# Editing an antibody against ribonuclease C2

The antibody studied here covers a surface made mostly of loops on guanyl-specific ribonuclease C2 from *Aspergillus clavatus*. One loop presents positively charged arginines, while neighbouring stretches are rich in serine and glycine. All structures and binding effects below are computed, and none of these antibodies has been made or tested.

Target sequence: DCDYTCGSHCYSASAVSDAQSAGYQLYSAGQSVGRSRYPHQYRNYEGFNFPVSGNYYEWPILSSGSTYNGGSPGADRVVFNDNDELAGLITHTGASGNGFVACSGW

Starting antibody Fv: VH: QVQLVQSGAEVKKPGASVKVSCKASGYTFTDYLINWMRQAPGQGLEWMGWINAGSGDTTYADKFQGRVTFTLDTSISTAYMELSRLRSDDTAVYYCAREKPDYLSYVDYWGQGTLVTVSS VL: DVVMTQSPLSLPVTLGQPASISCRSSQSLVDSDGIAYLHWYLQKPGQSPQLLIYLASNRFSGVPDRFSGSGSGTDFTLKISRVEAEDVGVYYCMQGLDDPSTFGQGTKLEIK

Predicted structure:
Amino acid sequence: DCDYTCGSHCYSASAVSDAQSAGYQLYSAGQSVGRSRYPHQYRNYEGFNFPVSGNYYEWPILSSGSTYNGGSPGADRVVFNDNDELAGLITHTGASGNGFVACSGW
Amino acid sequence: QVQLVQSGAEVKKPGASVKVSCKASGYTFTDYLINWMRQAPGQGLEWMGWINAGSGDTTYADKFQGRVTFTLDTSISTAYMELSRLRSDDTAVYYCAREKPDYLSYVDYWGQGTLVTVSS
Amino acid sequence: DVVMTQSPLSLPVTLGQPASISCRSSQSLVDSDGIAYLHWYLQKPGQSPQLLIYLASNRFSGVPDRFSGSGSGTDFTLKISRVEAEDVGVYYCMQGLDDPSTFGQGTKLEIK
Repeated sequence: DCDYTCGSHCYSASAVSDAQSAGYQLYSAGQSVGRSRYPHQYRNYEGFNFPVSGNYYEWPILSSGSTYNGGSPGADRVVFNDNDELAGLITHTGASGNGFVACSGW
Repeated sequence: QVQLVQSGAEVKKPGASVKVSCKASGYTFTDYLINWMRQAPGQGLEWMGWINAGSGDTTYADKFQGRVTFTLDTSISTAYMELSRLRSDDTAVYYCAREKPDYLSYVDYWGQGTLVTVSS
Repeated sequence: DVVMTQSPLSLPVTLGQPASISCRSSQSLVDSDGIAYLHWYLQKPGQSPQLLIYLASNRFSGVPDRFSGSGSGTDFTLKISRVEAEDVGVYYCMQGLDDPSTFGQGTKLEIK
């Protein structure tokens, strides 16, 4: 049983919480990792109806269970706001180009 | 149409510097990396590094660390590569190339190349 | 650094015949999602490189379907089902998983 599903990737609530915590830690320190500088602002051009307000930031969540620390970010993202509130999970899997679709579970 | 247009050929003396420009069009410049590669006459491709056009972050290959600098002028969608203390073995065609730094990253479009000749 | 080794380095081919180029990496190019960051480029005589195949097996826009890529892990292959005169040039594989990005030595394809 998956708390969240992005394409074929299954994530538990604790995996999402761990990823969010890692991303927010860097955000609050004004730091980033990787070629795309994660975490960085997510503008919500796709128009997702997130349950929390604020500026949104995207952070990779890896199907391996490892914490992202640079390198390939994979398809899946945890989205959190300025106050470390989970907004949702989104994925490139099933989207065109570099767009996003919503993962299930939120 | 995505296009990367580089500045023209340069002839330089050993010890000088060269600055090659790469003007982008047909896409949102600040969403991408610009990679720099070179190719000595009759030889293969050599990666020099990249600059993130959105953040200004850079990575330089160890071989070029201390001699190469990547810069940007985002107001005109242009990246620059400056190579200093030129030697004859820096004679090469220099290329800029675009890379999406997000999911499914790959280098796709290349500039036409800029020949830099270093001779005394 | 990830070492990319191509074979053959010289590939004379009869027009209309198939061609195959091998690329081997010193370490796996597959990320945690199973995606291989191996790309193929063609540099035609007097031109800049152009992307043919990205992420091991995906044809880039405008690339004819006679070109195909395959492989995973450390072993990758570019195939041309029927070589045409316009296919002449030097083929490079490139890994994009780890910095520094690295290229194979090139395979010069020519019509014999």

Antibody residues carry H: for the heavy chain or L: for the light chain, and target residues have no prefix. Numbering is sequential along each chain.

In the starting model, H:Leu33 and H:Trp50 lie against Arg35, which forms salt bridges with H:Glu99 and L:Asp99. H:Asp57 pairs with Arg37 and H:Asp102 with Arg77, while CDR-L1 reaches His9, Ser63 and Ser72.

## Trial 1

The edits L:D33F and L:D99Q lower predicted affinity. In CDR-L1, L:Asp33 rests against His9 and hydrogen-bonds to Ser63 and the Ala75 backbone. In CDR-L3, L:Asp99 pairs with Arg35. Phenylalanine cannot make those hydrogen bonds and glutamine has no charge, so either loss could matter, though the new complex is too uncertain to inspect. The starting antibody remains the working design.

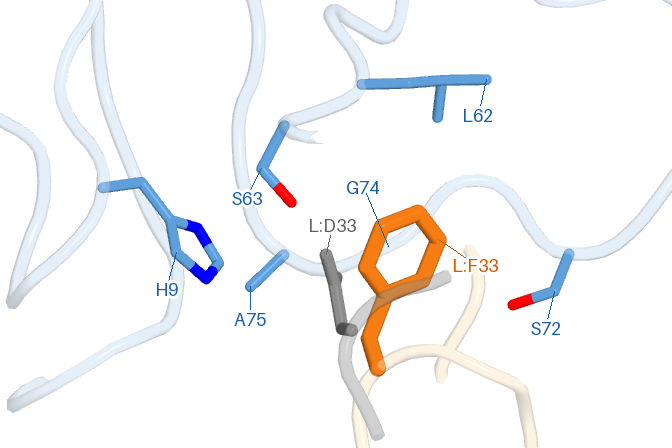
The L:D33F site with His9, Ser63 and Ala75, showing the old side chain in gray, the new one in orange and target residues in blue. Throughout, dashed lines are the polar contacts of just the one model drawn; the text counts only contacts that most of the models share.

## Trial 2

With H:D102M and L:D31Q, predicted affinity is about the same, and the working design stays. H:Asp102, in CDR-H3, bonds to Ser36 and Tyr38 and pairs with Arg77, but it also sits near the negative Glu58. Methionine may trade lost attraction for relief from that repulsion. Glutamine could still hydrogen-bond to Ser72, as L:Asp31 does. Without a reliable model, both ideas are conjecture.

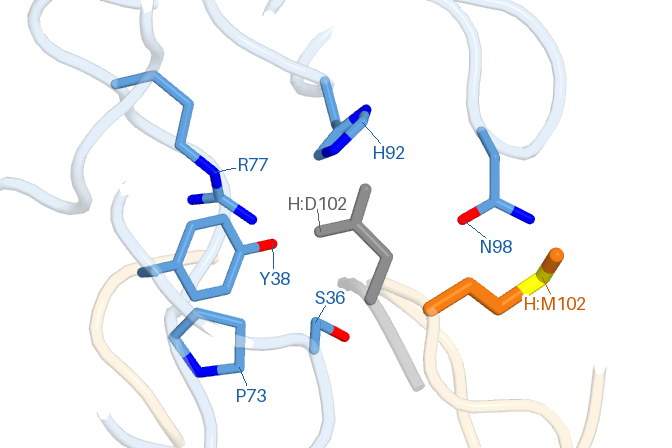
H:D102M amid Ser36, Tyr38, Arg77 and His92.

## Trial 3

Combining H:E99M and H:L104R in CDR-H3 gives lower predicted affinity, so neither is kept. Methionine removes the charge that pairs H:Glu99 with Arg35. H:Leu104 has no consistent target contact, and arginine there adds positive charge to a loop that faces arginines. Poorer charge matching is plausible, but the new side chains cannot be placed with confidence.

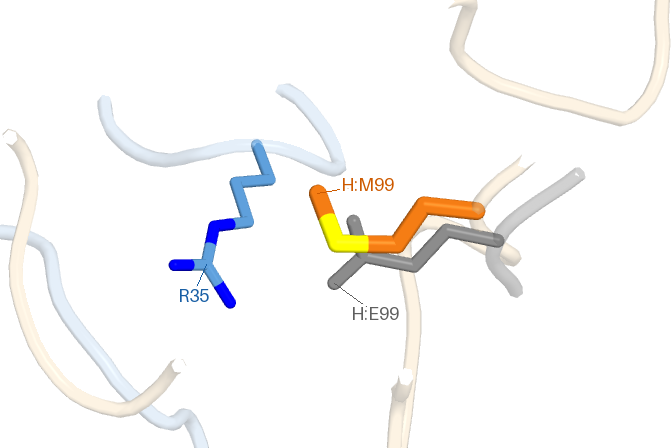
H:E99M beside Arg35.

## Trial 4

H:W50F and H:N52E, both in CDR-H2, leave predicted affinity lower and are dropped. H:Trp50 offers Arg35 a broad aromatic surface, and H:Asn52 hydrogen-bonds to that arginine's backbone. Phenylalanine is smaller, and glutamate lacks the amide's hydrogen-bond donor. Either change might loosen the hold on this loop, although the resulting arrangement is unresolved.

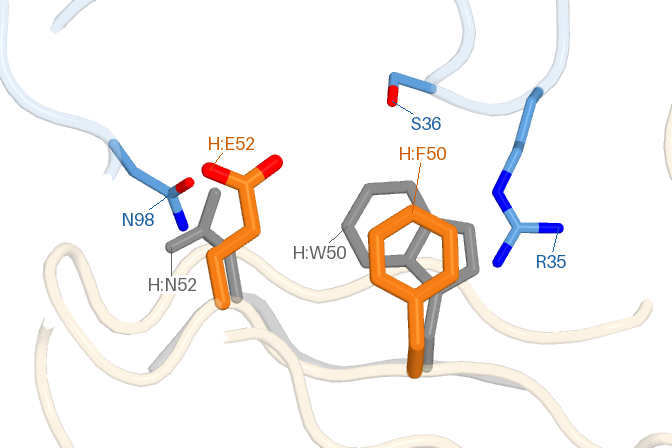
H:W50F and H:N52E near Arg35, Ser36 and Asn98, with the old binder superimposed on the new pose.

## Trial 5

When H:E99Y is paired with L:S32D, predicted affinity is lower. Tyrosine, like methionine, cannot keep the salt bridge from H:Glu99 to Arg35. L:Ser32 only grazes Leu62, Ser63 and Ser64, so it has less to lose. The missing glutamate is the likelier cause, but no dependable structure confirms this. The working design is unchanged.

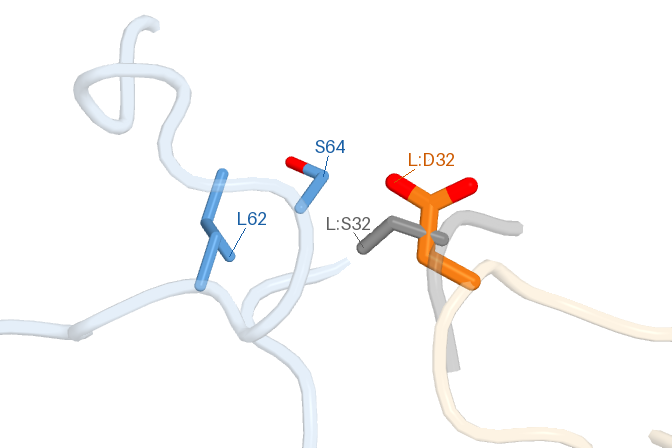
L:S32D next to Leu62 and Ser64.

## Trial 6

L:S32D together with L:G96D yields higher predicted affinity, and both enter the working design. L:Asp32 turns a glancing contact into a hydrogen bond with Ser64, whose hydroxyl suits a carboxylate partner. L:Asp96 just reaches Arg35, where glycine makes no lasting contact, and may add electrostatic attraction.

These gains appear to outweigh the loss of contacts between H:Pro101 and Ser36 and of packing between L:Asp33 and His9. The result also supports H:E99Y as the harmful edit in trial 5.

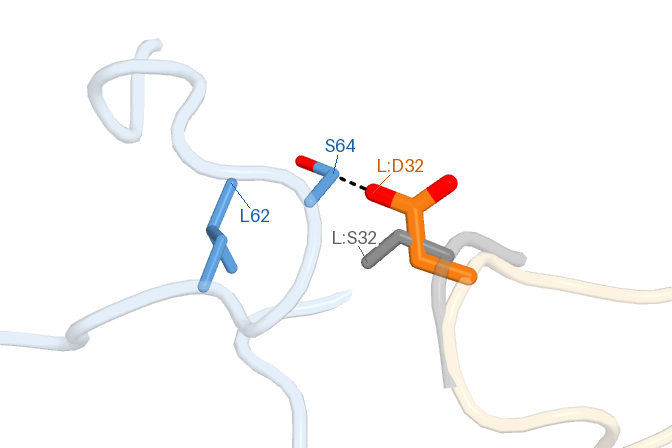
L:S32D shown with Leu62 and Ser64.

## Trial 7

After H:S55T and L:D31E, predicted affinity is far lower, and both are discarded. H:Ser55 only brushes Arg37, whereas L:Asp31 sits against Ser72 and hydrogen-bonds to it. Glutamate's extra length or threonine's branching might disturb the fit. However, the similarly long glutamine at L:31 appears tolerated in trial 2, and the new geometry is uncertain, so the contacts do not explain so large a drop.

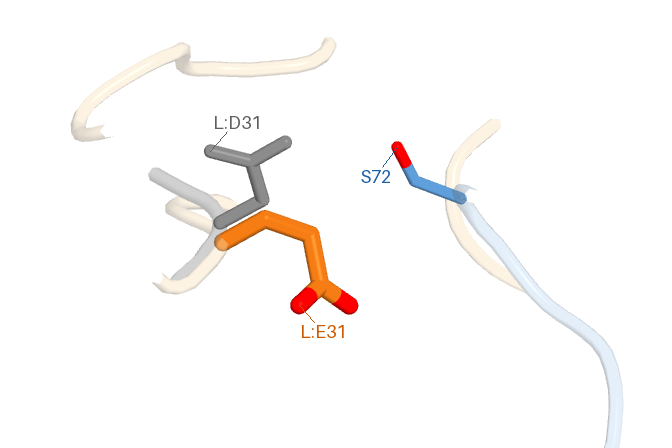
L:D31E beside Ser72.

## Trial 8

H:L33Y and L:P100K make predicted affinity far higher, and both are carried forward. In CDR-H1, leucine simply leans on Arg35, while tyrosine has a hydroxyl and hydrogen-bonds to its backbone. In CDR-L3, L:Lys100 makes marginal contact with Arg35, replacing a proline with no steady partner.

The surrounding network also shifts. H:Thr58 and H:Thr59 gain hydrogen bonds to Arg37, and the L:Asp98 backbone bonds to Arg35. H:Asn52 loses its hydrogen bond, and H:Asp57 and L:Asp99 lose their original salt bridges. Tyrosine's reach, the removal of a rigid proline, or both may let the arginine loop settle more favourably.

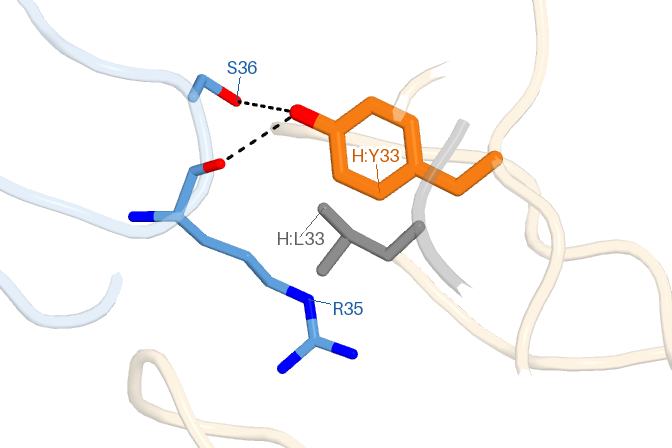
H:L33Y with Arg35 and Ser36.

## Trial 9

The pair L:D31Q and L:D33F has lower predicted affinity than the working design and is set aside. L:Gln31 still touches Ser72 but loses the hydrogen bond. L:Phe33 exchanges hydrogen bonds to His9 and Ser63 for packing against His9, Leu62, Pro73 and Gly74. Even with some new contact at Arg35 elsewhere, added bulk seems a poor substitute for the polar bonds of CDR-L1.

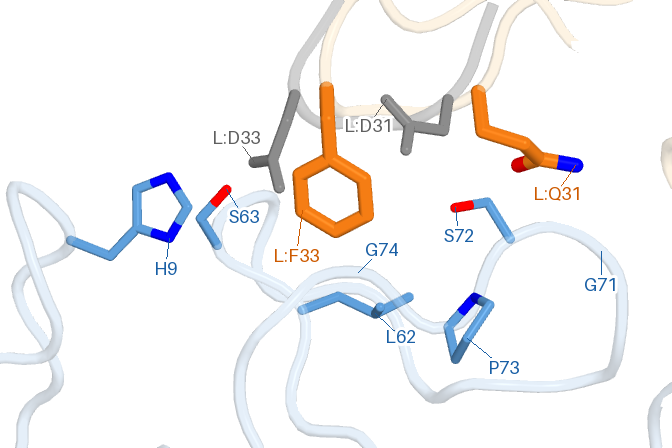
L:D33F and L:D31Q among His9, Leu62, Ser63, Ser72, Pro73 and Gly74.

## Trial 10

With H:D57N and L:L97Y, predicted affinity is slightly higher, and the working design takes both. H:Asn57 lies against Arg37 just as the aspartate does, and since that salt bridge is already gone, the charge may be dispensable. L:Tyr97 extends leucine's contact with Ser72 to Gly71, and neighbouring L:Asp98 settles against Gly70 and Gly71. A flat ring plausibly suits the exposed backbone of these glycines.

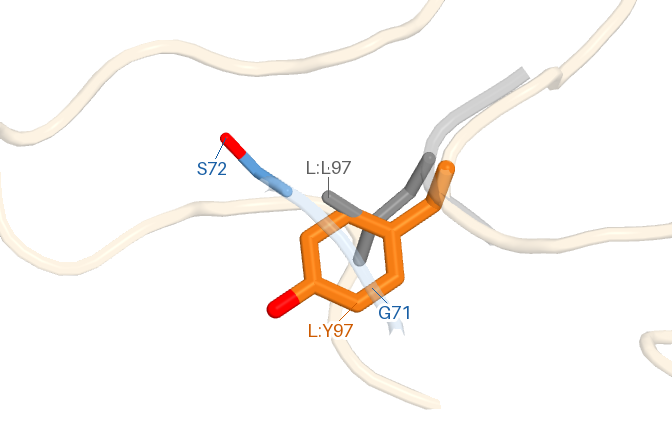
L:L97Y alongside Gly71 and Ser72.

## Trial 11

H:Y33S and the reversal L:Y97L result in far lower predicted affinity, so both tyrosines stay. H:Ser33 has a hydroxyl but is apparently too short to reach the Arg35 backbone, and L:Leu97 only skims Gly71 and Ser72. Elsewhere, the salt bridge to Arg77 and the bond from L:Asp32 to Ser64 disappear. Because the gain in trial 10 is slight, the heavy-chain edit probably accounts for more of this loss.

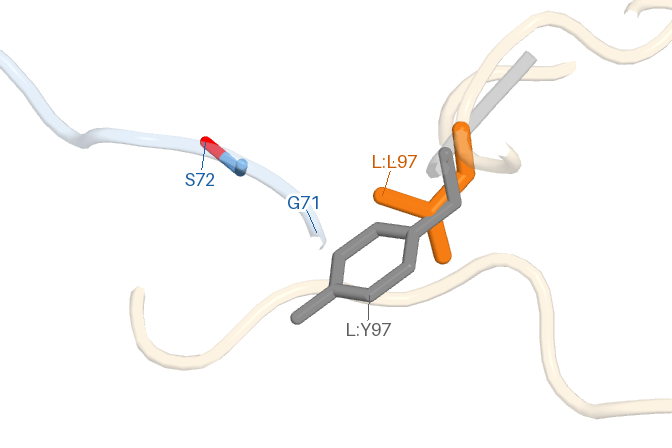
L:Y97L with Gly71 and Ser72.

## Trial 12

Introducing L:D31Y and L:D96E leaves predicted affinity far lower, and neither is retained. The longer L:Glu96 converts a faint contact with Arg35 into a salt bridge. L:Tyr31, however, gives up the Ser72 hydrogen bond and lies against Gly71, while H:Thr58 and H:Thr59 lose their bonds to Arg37. A new salt bridge apparently cannot repay the disruption of an established network.

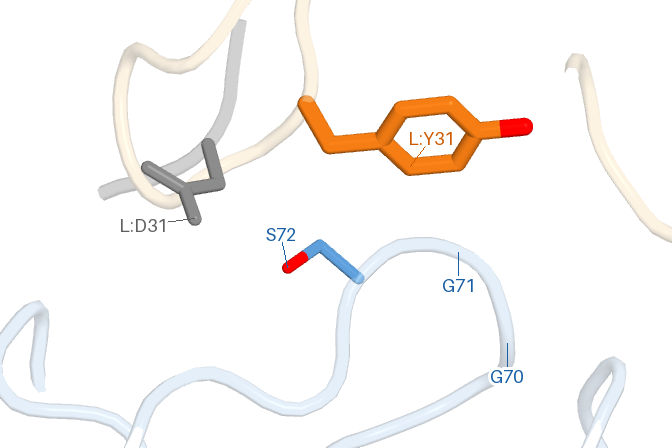
L:D31Y near Gly70, Gly71 and Ser72.

## Trial 13

For H:W50D with L:D33N, predicted affinity is lower, and the working design stands. H:Asp50 forms a salt bridge with Arg35 but sacrifices tryptophan's packing against Arg35 and Arg37. L:Asn33 loses the hydrogen bond to His9 and keeps only loose contacts. The bond from H:Tyr33 to Arg35 also goes as nearby contacts rearrange. Together with trial 4, this suggests that the large ring matters at H:50, although neither trial isolates it.

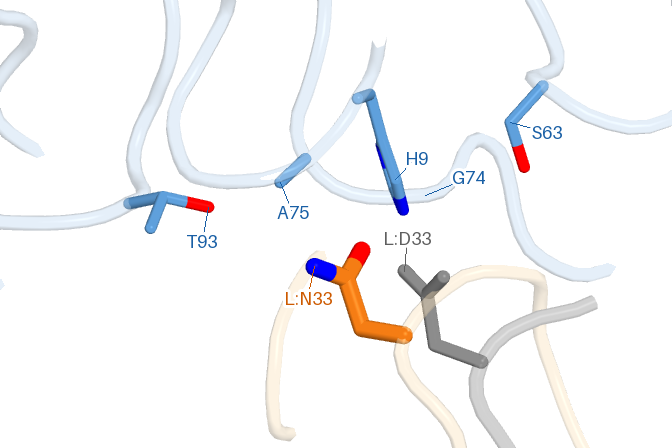
L:D33N with His9, Ser63, Gly74, Ala75 and Thr93.

## Trial 14

H:Y33L and H:S105T lower predicted affinity and are not adopted. Leucine loses the hydrogen bond to the Arg35 backbone and scarcely meets that residue. Neither serine nor threonine at H:105 has a consistent target contact. H:Asp102 also trades its bonds with Tyr38 and Arg77 for bonds with Ser36. Losing the tyrosine is the simplest explanation, though threonine could act indirectly through the shape of CDR-H3.

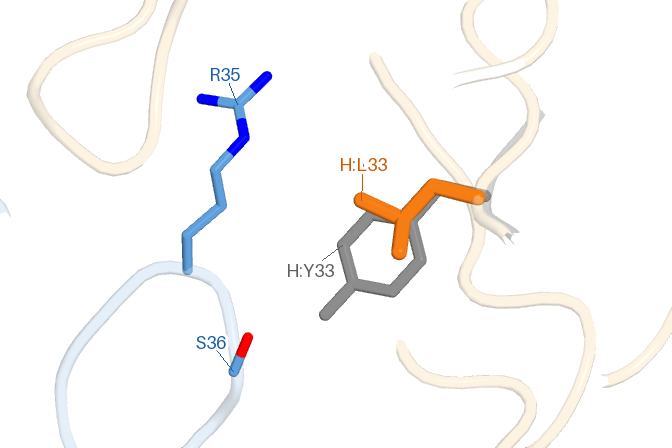
H:Y33L beside Arg35 and Ser36.

## The resulting design

The best design is the one from trial 10, carrying H:L33Y, H:D57N, L:S32D, L:G96D, L:L97Y and L:P100K. Its predicted affinity is far higher than that of the starting antibody, and its interface is modelled with moderate confidence.

Final sequence: VH: QVQLVQSGAEVKKPGASVKVSCKASGYTFTDYYINWMRQAPGQGLEWMGWINAGSGNTTYADKFQGRVTFTLDTSISTAYMELSRLRSDDTAVYYCAREKPDYLSYVDYWGQGTLVTVSS VL: DVVMTQSPLSLPVTLGQPASISCRSSQSLVDDDGIAYLHWYLQKPGQSPQLLIYLASNRFSGVPDRFSGSGSGTDFTLKISRVEAEDVGVYYCMQDYDDKSTFGQGTKLEIK

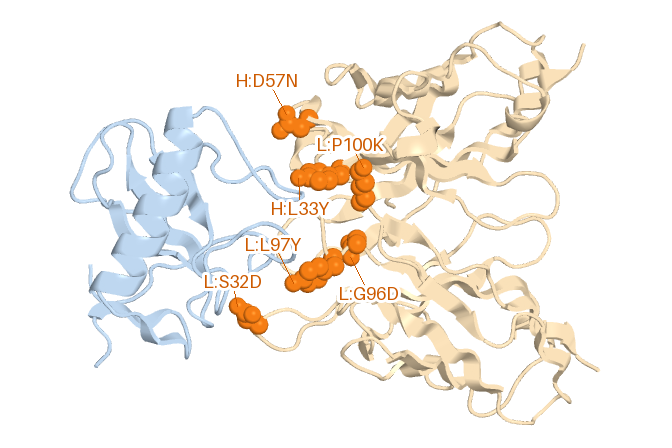
The whole final complex, with the target in pale blue, the binder in pale orange and side chains that differ from the start as orange spheres.

## What this target wants from a binder

The predictions favour surrounding Arg35 and Arg37 with both aromatic and polar groups. H:Trp50 supplies a broad ring, H:Tyr33 reaches the Arg35 backbone, and H:Thr58 and H:Thr59 hydrogen-bond to Arg37. In the final model, H:Glu99 pairs with Arg35 and L:Asp99 with Arg37.

Across CDR-L1, they favour short acidic side chains, with L:Asp31 bonding to Ser72, L:Asp32 to Ser64 and L:Asp33 to His9. Tyrosines cover the glycine-rich stretch, L:Tyr97 at Gly71 and the unedited H:Tyr103 at Gly74 and Ala75. H:Asp102 pairs with Arg77 but may be replaceable.

The predictions argue against removing the charge at H:99, shrinking the rings at H:33 or H:50, and placing aromatics at L:31 or L:33. They also disfavour gaining a salt bridge at the cost of existing packing and hydrogen bonds. Since the edits come in pairs, each preference for a single position remains an inference.